# Substitutions in a nanobody against an HNH endonuclease

The target was an HNH endonuclease from Turneriella parva, or possibly one domain of it, and the binder was a nanobody of 116 residues. Residues are numbered sequentially along each chain, without an antibody numbering scheme.

Target sequence: MFYSLMGSGDSYKFTAKDFYTLLDKQQYRCRLSGRELTPENTDGEHILPLELGGQHQPENICLVVRDVARLKRHLTEQAVVELCYDILKNRGLEFDFNVSKVS

Starting nanobody: EVQLVESGGGQVETGGSLRLSCQASGSDFSSKFMAWFRQRPGKEREFVATISSKDGSTTYGSSVKGRFTISRDNAKSTVYLQMNSLKPEDTAVYYCYALHQMQQSWGQGTQVTVSS

Co-folded model of the target and the binder:
């Protein structure tokens, strides 16, 4: 069950074929974190959130690990990346991370 | 890699009209989900209009519904935004957006300034 896609489908229904096609395209890696996708940790996610004008269509669906889906909620990918950078910039050294922006 | 090039921005008086264009590079334009977003001064980027590749269905932000029209011309690999009855609050950088096969692309943006 893909919790992040629940309540989305009117005319389009996400199929097992669509799922395995995405898995192959993503090389079994989470779109955002790069972590391995397993049967136990995979969720479907809208690339452009419905709240921001995205539609429930195959071209707007990717696979992520469920923890990433919970962190992202209704944010854009850019917003999630910026937030993660802010967290790492503020607290990263405590956890042996040192990050910087290219800009 | 898809490149998006916007054009048609500029300065216009309240009540005026502008037509934005966004030309997409590459193949398979007819299969791309296309949209316009904008970023008003001091605000987060917000959606303006979307147009589906599957059935051409459109959606609009509440502040532009009835005044703006998104359309596409697949033969020219171009999406348009017709903006009518412009207001000063429509002043923003307008961005073209494309989504196809999990690939998101943004244009560099075009400035629209609506003067009193």
């Amino acid at each position: 069950m893909f919790y992040s896609l629940m309540g989305s489908g009117d005319s389009y229904k996400f199929t097992a074929k669509d799922f395995y096609t995405l898995l192959d395209k993503q090389q079994y890696r989470c779109r955002l974190s790069g972590r391995e996708l397993t049967p136990e940790n995979t969720d479907g996610e809208h690339i452009l959130p419905l709240e921001l004008g995205g539609q429930h269509q195959p071209e707007n669906i990717c696979l992520v690990v469920r923890d990433v889906a919970r962190l992202k909620r209704h944010l854009t990918e850019q917003a999630v990346v910026e937030l993660c950078y802010d967290i790492l910039k503020n607290r990263g050294l405590e956890f042996d991370f040192n990050v910087s922006k290219v800009s | 890699e898809v490149q998006l090039v916007e054009s048609g921005g500029g300065q216009v008086e309240t009540g005026g009209s502008l037509r934005l264009s966004c030309q997409a590079s590459g193949s398979d334009f007819s299969s791309k989900f296309m949209a316009w977003f904008r970023q008003r001064p001091g605000k987060e980027r917000e959606f303006v209009a979307t147009i589906s590749s599957k059935d051409g269905s459109t959606t609009y932000g509440s502040s532009v519904k009835g005044r703006f029209t998104i359309s596409r011309d697949n033969a020219k690999s171009t999406v348009y935004l017709q903006m009518n009855s412009l207001k000063p609050e429509d002043t923003a950088v307008y961005y073209c957006y494309a989504l196809h096969q999990m690939q998101q692309s943004w244009g560099q943006g075009t400035q629209v300034t609506v003067s009193s």

The site centred on target loop residues between Ile47 and Asn60, along with Arg31 and the helical residues Leu22, Gln26 and Glu77. The starting nanobody met it with all three CDRs and two framework phenylalanines.

All structures and binding changes here came from a computational model scoring predicted interfaces, and none was measured. Each variant was compared with its parent, the best design up to that point.

## K32Y

K32Y was predicted to leave affinity about the same. Position 32 in CDR1 made no lasting contact with the target as either lysine or tyrosine, so the new ring apparently had nothing to engage. The parent was kept.

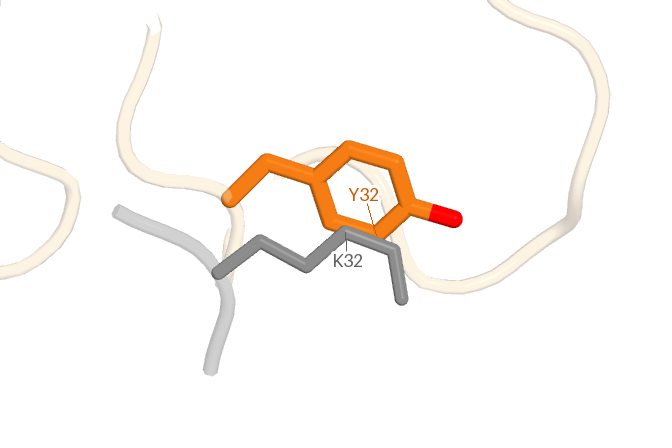
K32Y, with no target residue near enough to draw; close-ups show the old side chain in gray, the new one in orange and target residues in blue. Each close-up shows one of several predicted models, with close polar atoms joined by dashes; the text follows the consensus of the predictions, so the two can differ.

## Y97R

Y97R weakened predicted affinity. Tyr97, at the base of CDR3, had rested against target Leu48, whereas the arginine variant could not be placed reliably. A charged, flexible side chain was probably a poor partner for leucine, and it was discarded.

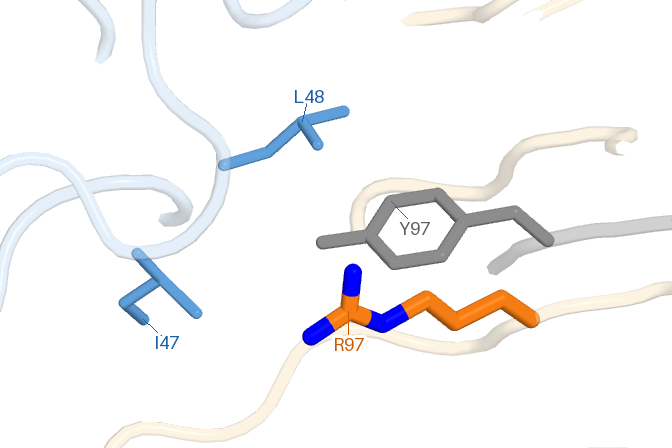
Y97R beside target Ile47 and Leu48.

## S52Y + T59A

With S52Y + T59A, modelled affinity fell below the parent's. In CDR2, Ser52 had hydrogen bonded to target Gln55, and Thr59 had grazed target Gly53 and Gln55. No dependable binding mode emerged. Tyrosine may have crowded the target loop, or alanine may have removed a useful hydroxyl; the rejected pair could not separate these possibilities.

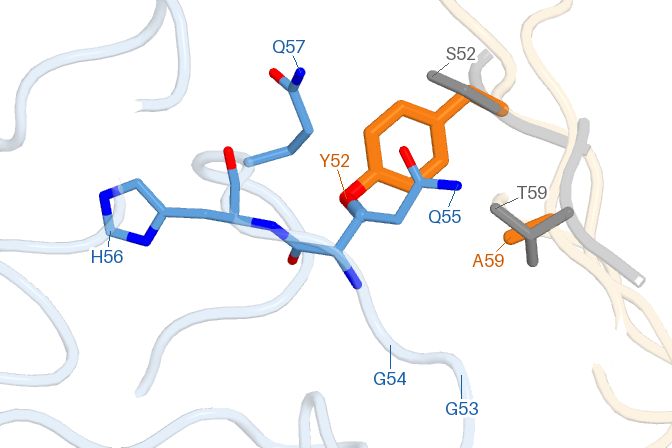
S52Y + T59A near the target stretch from Gly53 to Gln57.

## F33M

F33M registered as roughly neutral for predicted affinity. Phe33 in CDR1 had packed against target Leu48 and Gln55, while methionine kept only the leucine contact. Another hydrophobic side chain evidently could serve here, but without a gain, phenylalanine stayed.

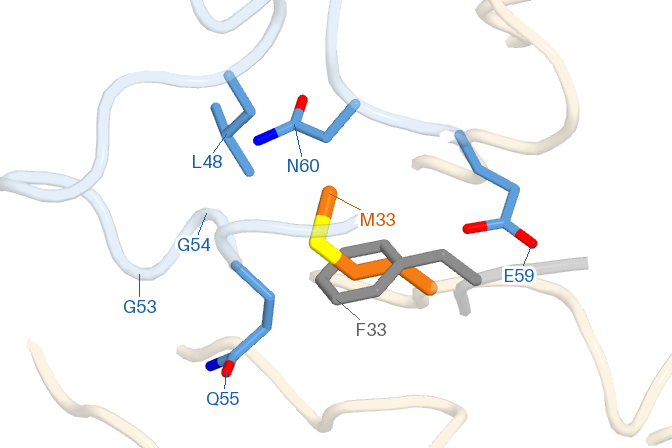
F33M with target Leu48, Gln55, Glu59 and Asn60.

## S57T + Y97K

S57T + Y97K was computed to weaken binding. Ser57 in CDR2 had only brushed target Gln55, and Tyr97 had covered target Leu48. The variant's placement was uncertain. The result echoed Y97R, suggesting that positive charge suited position 97 poorly, although the threonine could also have contributed. Neither was retained.

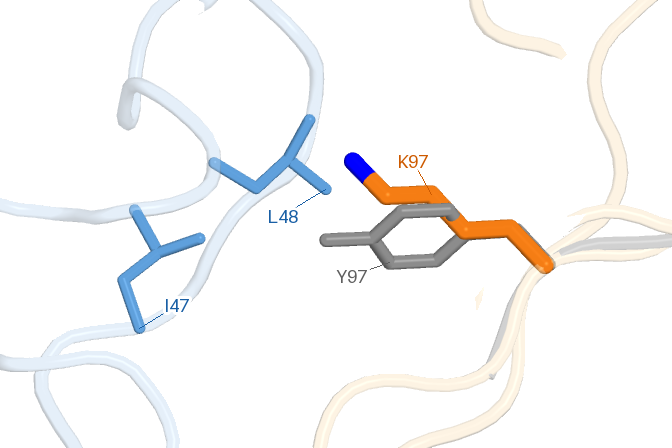
Y97K near target Ile47 and Leu48, with the variant laid onto the parent's pose.

## S57V + Q104L

Expected affinity diminished with S57V + Q104L. Gln104 in CDR3 had lain against target Ile47 and hydrogen bonded to target Glu77, while Ser57 sat at the edge of target Gln55. Both replacements lacked side-chain hydrogen bonding groups, and no convincing complex formed. Losing the bond to Glu77 was one plausible cause, and the parent stood.

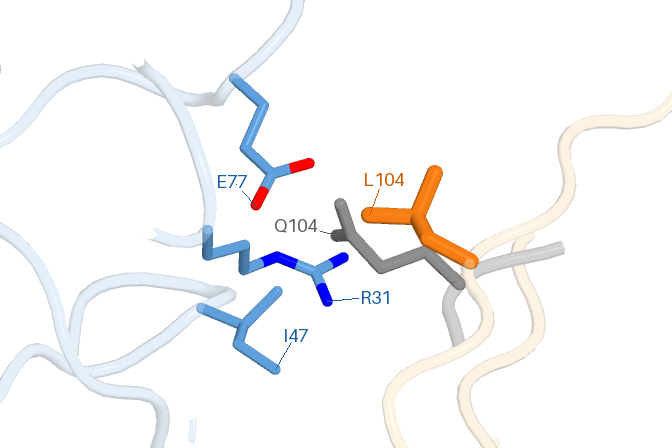
Q104L among target Arg31, Ile47 and Glu77.

## M102E

The model flagged M102E as an affinity loss. Met102 in CDR3 had nestled among target Leu22, Gln26 and Ile47, with its backbone hydrogen bonded to target Arg31. The glutamate variant had no well-defined pose and was dropped. Burying a negative charge in this partly hydrophobic pocket, close to target Glu59, was probably costly.

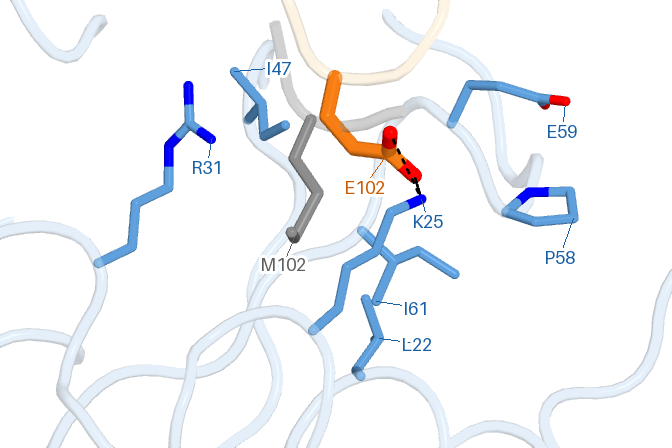
M102E with target Leu22, Lys25, Arg31, Ile47 and Glu59.

## K54R + H100N

K54R + H100N improved predicted affinity and became the parent. Lys54 in CDR2 had hardly reached target Gln57, but arginine hydrogen bonded to it and packed against target Tyr12 and Pro58. In CDR3, His100 had made no consistent contact, and asparagine only skimmed target Ile47 and Glu59.

Nearby, binder Ser52 traded its hydrogen bond to target Gln55 for one to Glu59, while binder Phe33 and Tyr97 left target Leu48. Arginine's flat guanidinium group can both pack against rings and donate hydrogen bonds, making it an attractive explanation. However, neither substitution was tested alone.

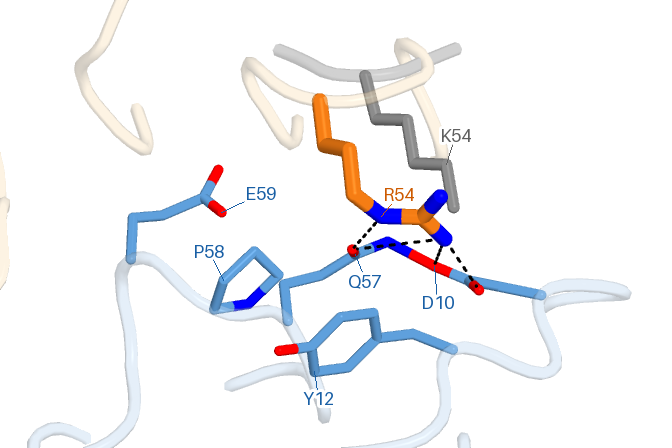
K54R with target Tyr12, Gln57, Pro58 and Glu59.

## T50I + S57R

With T50I + S57R, modelled affinity dropped far below the new parent's. Thr50 in CDR2 had been hydrogen bonded to target Gln55 and the backbone of target Gly53, and the backbone of Ser57 had also bonded to Gln55. The variant could not be positioned with confidence and was rejected. Isoleucine removed the threonine hydroxyl and arginine added bulk, either of which might have disturbed this close polar fit.

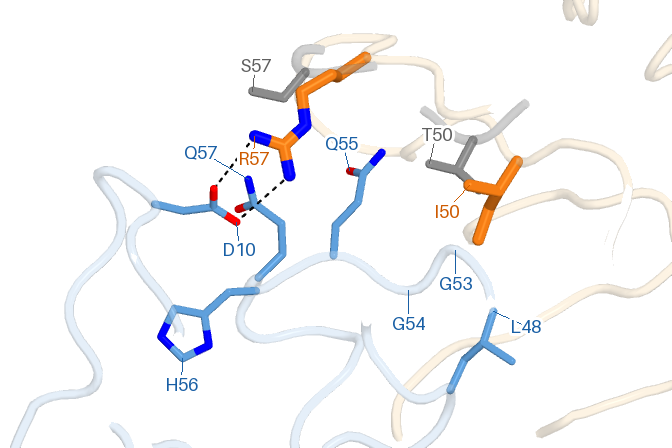
T50I + S57R near target Leu48, Gly53, Gln55 and Gln57.

## Q101W

Q101W registered a loss in predicted affinity and was not kept. In this parent, Gln101 of CDR3 packed against target Leu22, Pro58 and Glu59 and formed hydrogen bonds with target Lys25, Arg31 and the backbone of Pro58 and Glu59. Tryptophan extended the packing to target Thr21 and Lys25, but of those bonds it kept only the backbone link to Glu59. The extra surface apparently did not repay the lost polar contacts in this arrangement.

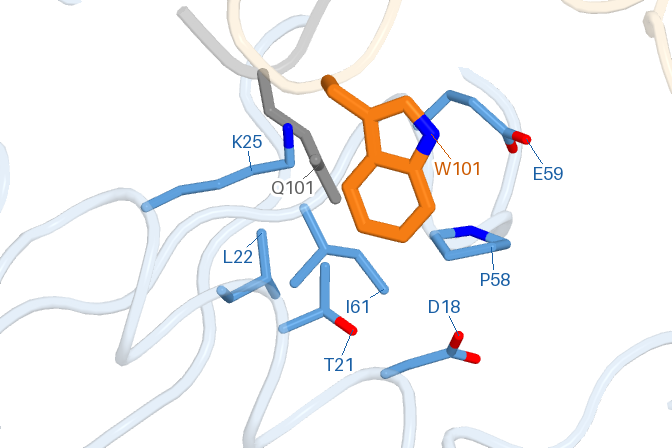
Q101W among target Thr21, Leu22, Lys25, Pro58 and Glu59.

## M102Q

M102Q was computed to strengthen binding and was carried forward. By this stage, Met102 made only glancing contact with target Lys25 and Arg31. With glutamine, the pose shifted. Gln102 packed against target Leu22, Ile47 and Glu59 and hydrogen bonded to target Lys25, Arg31 and the backbone of Pro58, Glu59 and Ile61, largely taking over the role of binder Gln101. Binder Arg54 also gained a salt bridge with target Glu59.

A neutral amide can donate hydrogen bonds to backbone carbonyls, which a charged glutamate cannot. That may explain the contrast with M102E, although their parents differed.

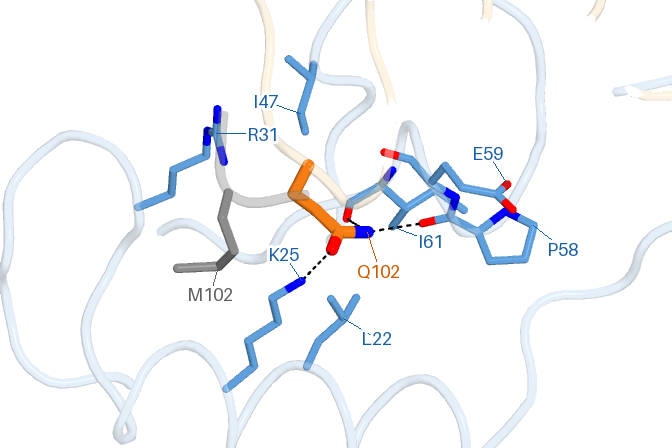
M102Q with target Leu22, Lys25, Arg31, Pro58, Glu59 and Ile61.

## R54D + Q101W

Expected affinity diminished greatly with R54D + Q101W, and the parent remained. Arg54 had engaged target Gln57 and paired with target Glu59, while Gln101 now offered just a backbone hydrogen bond to target Lys25. No reliable pose was found. Aspartate may have been repelled by Glu59, but the pair alone could not assign the loss to either substitution.

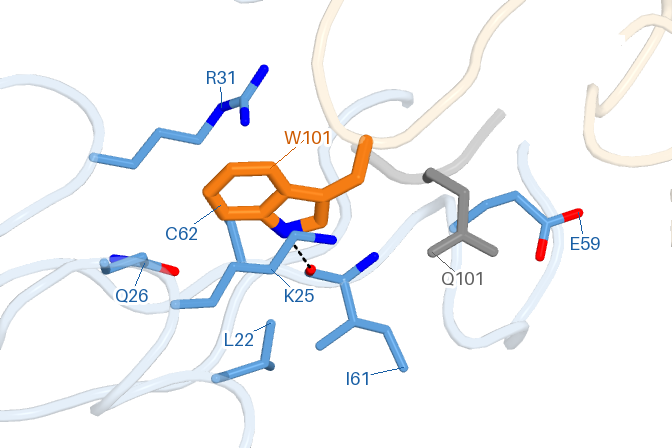
Q101W, from the R54D + Q101W variant, near target Leu22, Lys25, Gln26 and Arg31.

## Q101W on the Gln102 parent

On its own in this parent, Q101W brought a large predicted loss and was discarded. Tryptophan exchanged the backbone bond to target Lys25 for packing against target Thr21, Leu22, Lys25 and Pro58. Binder Gln102 lost its bond to Lys25 and picked up target Gln26 and Cys62, while binder Arg54 lost its bond to target Gln57.

The ring seemed to unsettle its neighbours. Since it sufficed for a large drop, the preceding variant said little about aspartate at position 54.

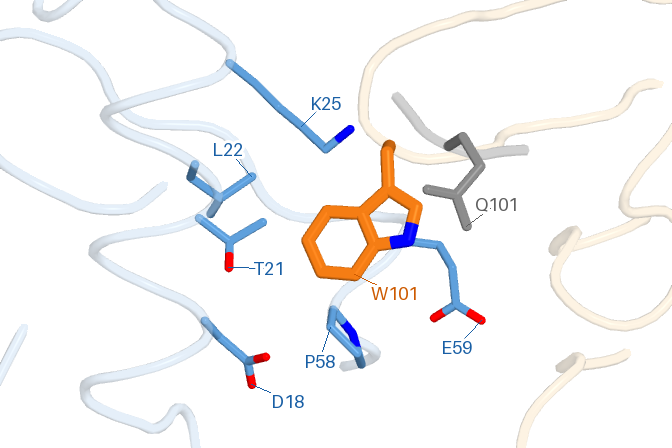
Q101W beside target Thr21, Leu22, Lys25 and Pro58.

## T50Q + Y97F

T50Q + Y97F was predicted to weaken binding substantially and was rejected. Thr50 had sat against target Gly53, and Tyr97 against target Leu48, but the variant's binding mode was unresolved. Glutamine may have been too long for the space beside the glycine. Phenylalanine preserved the ring at position 97, though loss of the hydroxyl could also have mattered.

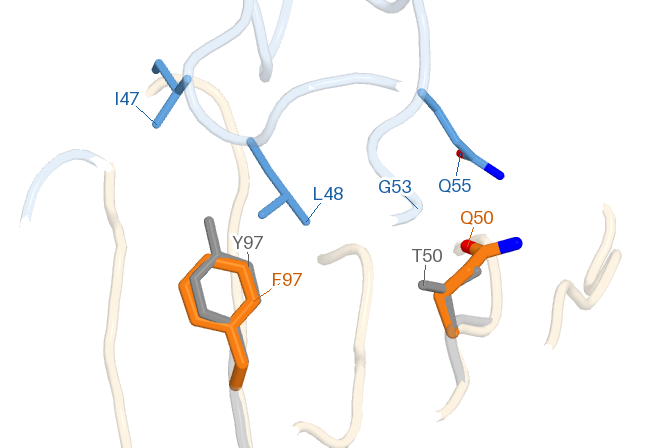
T50Q + Y97F near target Ile47, Leu48, Gly53 and Gln55, with the variant laid onto the parent's pose.

## Q104K

With Q104K, modelled affinity fell far below the parent's. Gln104 had hydrogen bonded to target Glu77, and the lysine variant yielded no trustworthy placement. Although lysine could in principle pair with glutamate, its length or the nearby positive charge of target Arg31 may have worked against it. It was not carried forward.

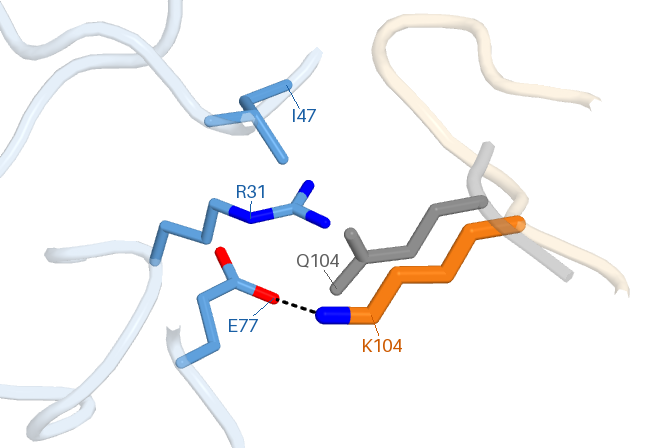
Q104K with target Arg31, Ile47 and Glu77.

## Q101W + Q104S

Q101W + Q104S registered a gain in predicted affinity and became the parent. Serine preserved the hydrogen bond that Gln104 had made to target Glu77, and the pose shifted. In place of Gln101's backbone bond to target Lys25, Trp101 packed against target Leu22, Lys25 and Gln26, with its backbone bonded to target Arg31. Binder Phe33 moved from target Leu48 to Gly54, Glu59 and Asn60, and binder Arg54 gave up its salt bridge.

Q101W alone had fared far worse on the same parent, so Q104S made the difference when tryptophan was present. The shorter side chain may have let CDR3 settle where the ring fitted. Serine was never tested without tryptophan.

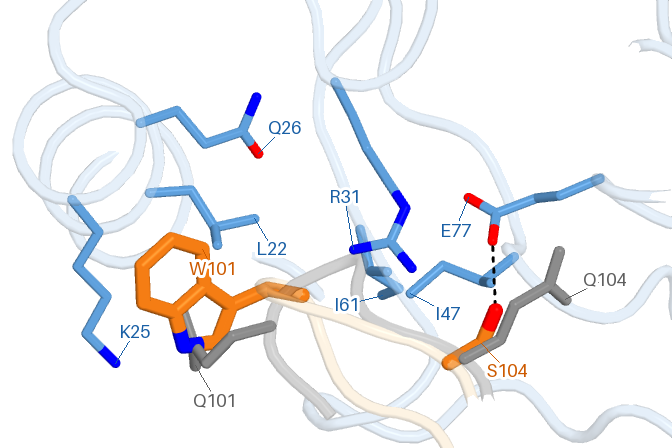
Q101W + Q104S with target Leu22, Lys25, Gln26, Arg31 and Glu77, with the old binder laid onto the new pose.

## N100L

N100L was computed to weaken binding greatly, and the parent was kept. Asn100 in CDR3 had bonded to target Arg31 through its backbone, while the leucine variant found no credible pose. Leucine has the same backbone groups, so that contact did not explain the loss. A polar side chain may have helped maintain the loop's shape.

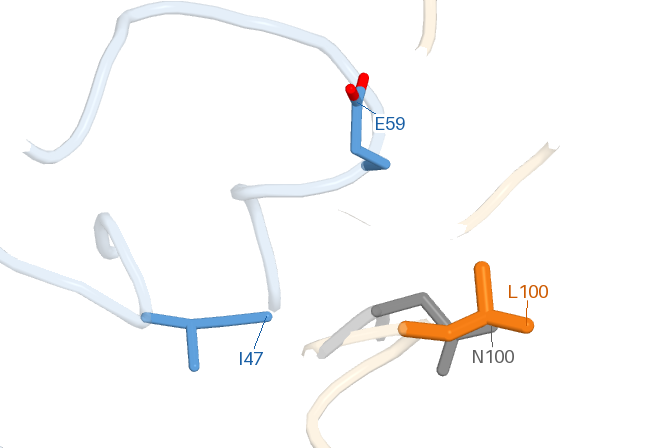
N100L near target Ile47 and Glu59, with the variant laid onto the parent's pose.

## The best design

The best design carried K54R + H100N + Q101W + M102Q + Q104S. It was predicted to bind far better than the starting nanobody, with moderate confidence in the modelled interface.

Final nanobody: EVQLVESGGGQVETGGSLRLSCQASGSDFSSKFMAWFRQRPGKEREFVATISSRDGSTTYGSSVKGRFTISRDNAKSTVYLQMNSLKPEDTAVYYCYALNWQQSSWGQGTQVTVSS

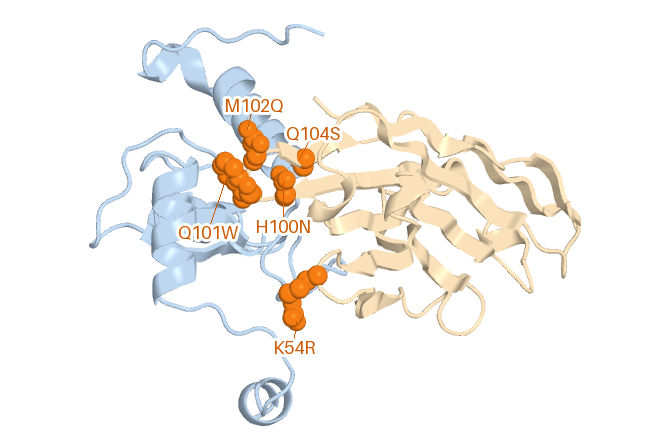
The whole final complex, with the target in pale blue, the binder in pale orange and side chains that differ from the start as orange spheres.

## What the predictions favored for this target

Along the target loop from Gly53 to Glu59, the predictions favored small polar CDR2 residues: Thr50, Ser52, Ser53, Asp55, Ser57 and Thr59 supplied hydrogen bonds, while Arg54 reached target Tyr12, Gln57 and Pro58. Hydrophobic side chains supported this network, with binder Phe33 against the same loop, Phe37 on target Leu48, Phe47 on target Leu52 and Gly53, and Leu99 on target Ile47 and Asn60.

In CDR3, the predictions favored Asn100, whose backbone bonded to target Arg31, and Trp101 against the target's Leu22 helix, provided that the small Ser104 faced target Glu77. Framework Trp106 added a bond to target Gln78. Glutamine was favored at position 102 when introduced, although it held no steady contact in the final pose.

The single substitutions to avoid were arginine at binder position 97, leucine at 100, glutamate at 102, lysine at 104, and tryptophan at 101 while Gln104 remained. Larger side chains at positions 50, 52 and 57 also accompanied predicted losses, though only in pairs. Overall, the predictions favored close polar contacts around the target loop, with bulk added where the neighbouring binder residues could accommodate it.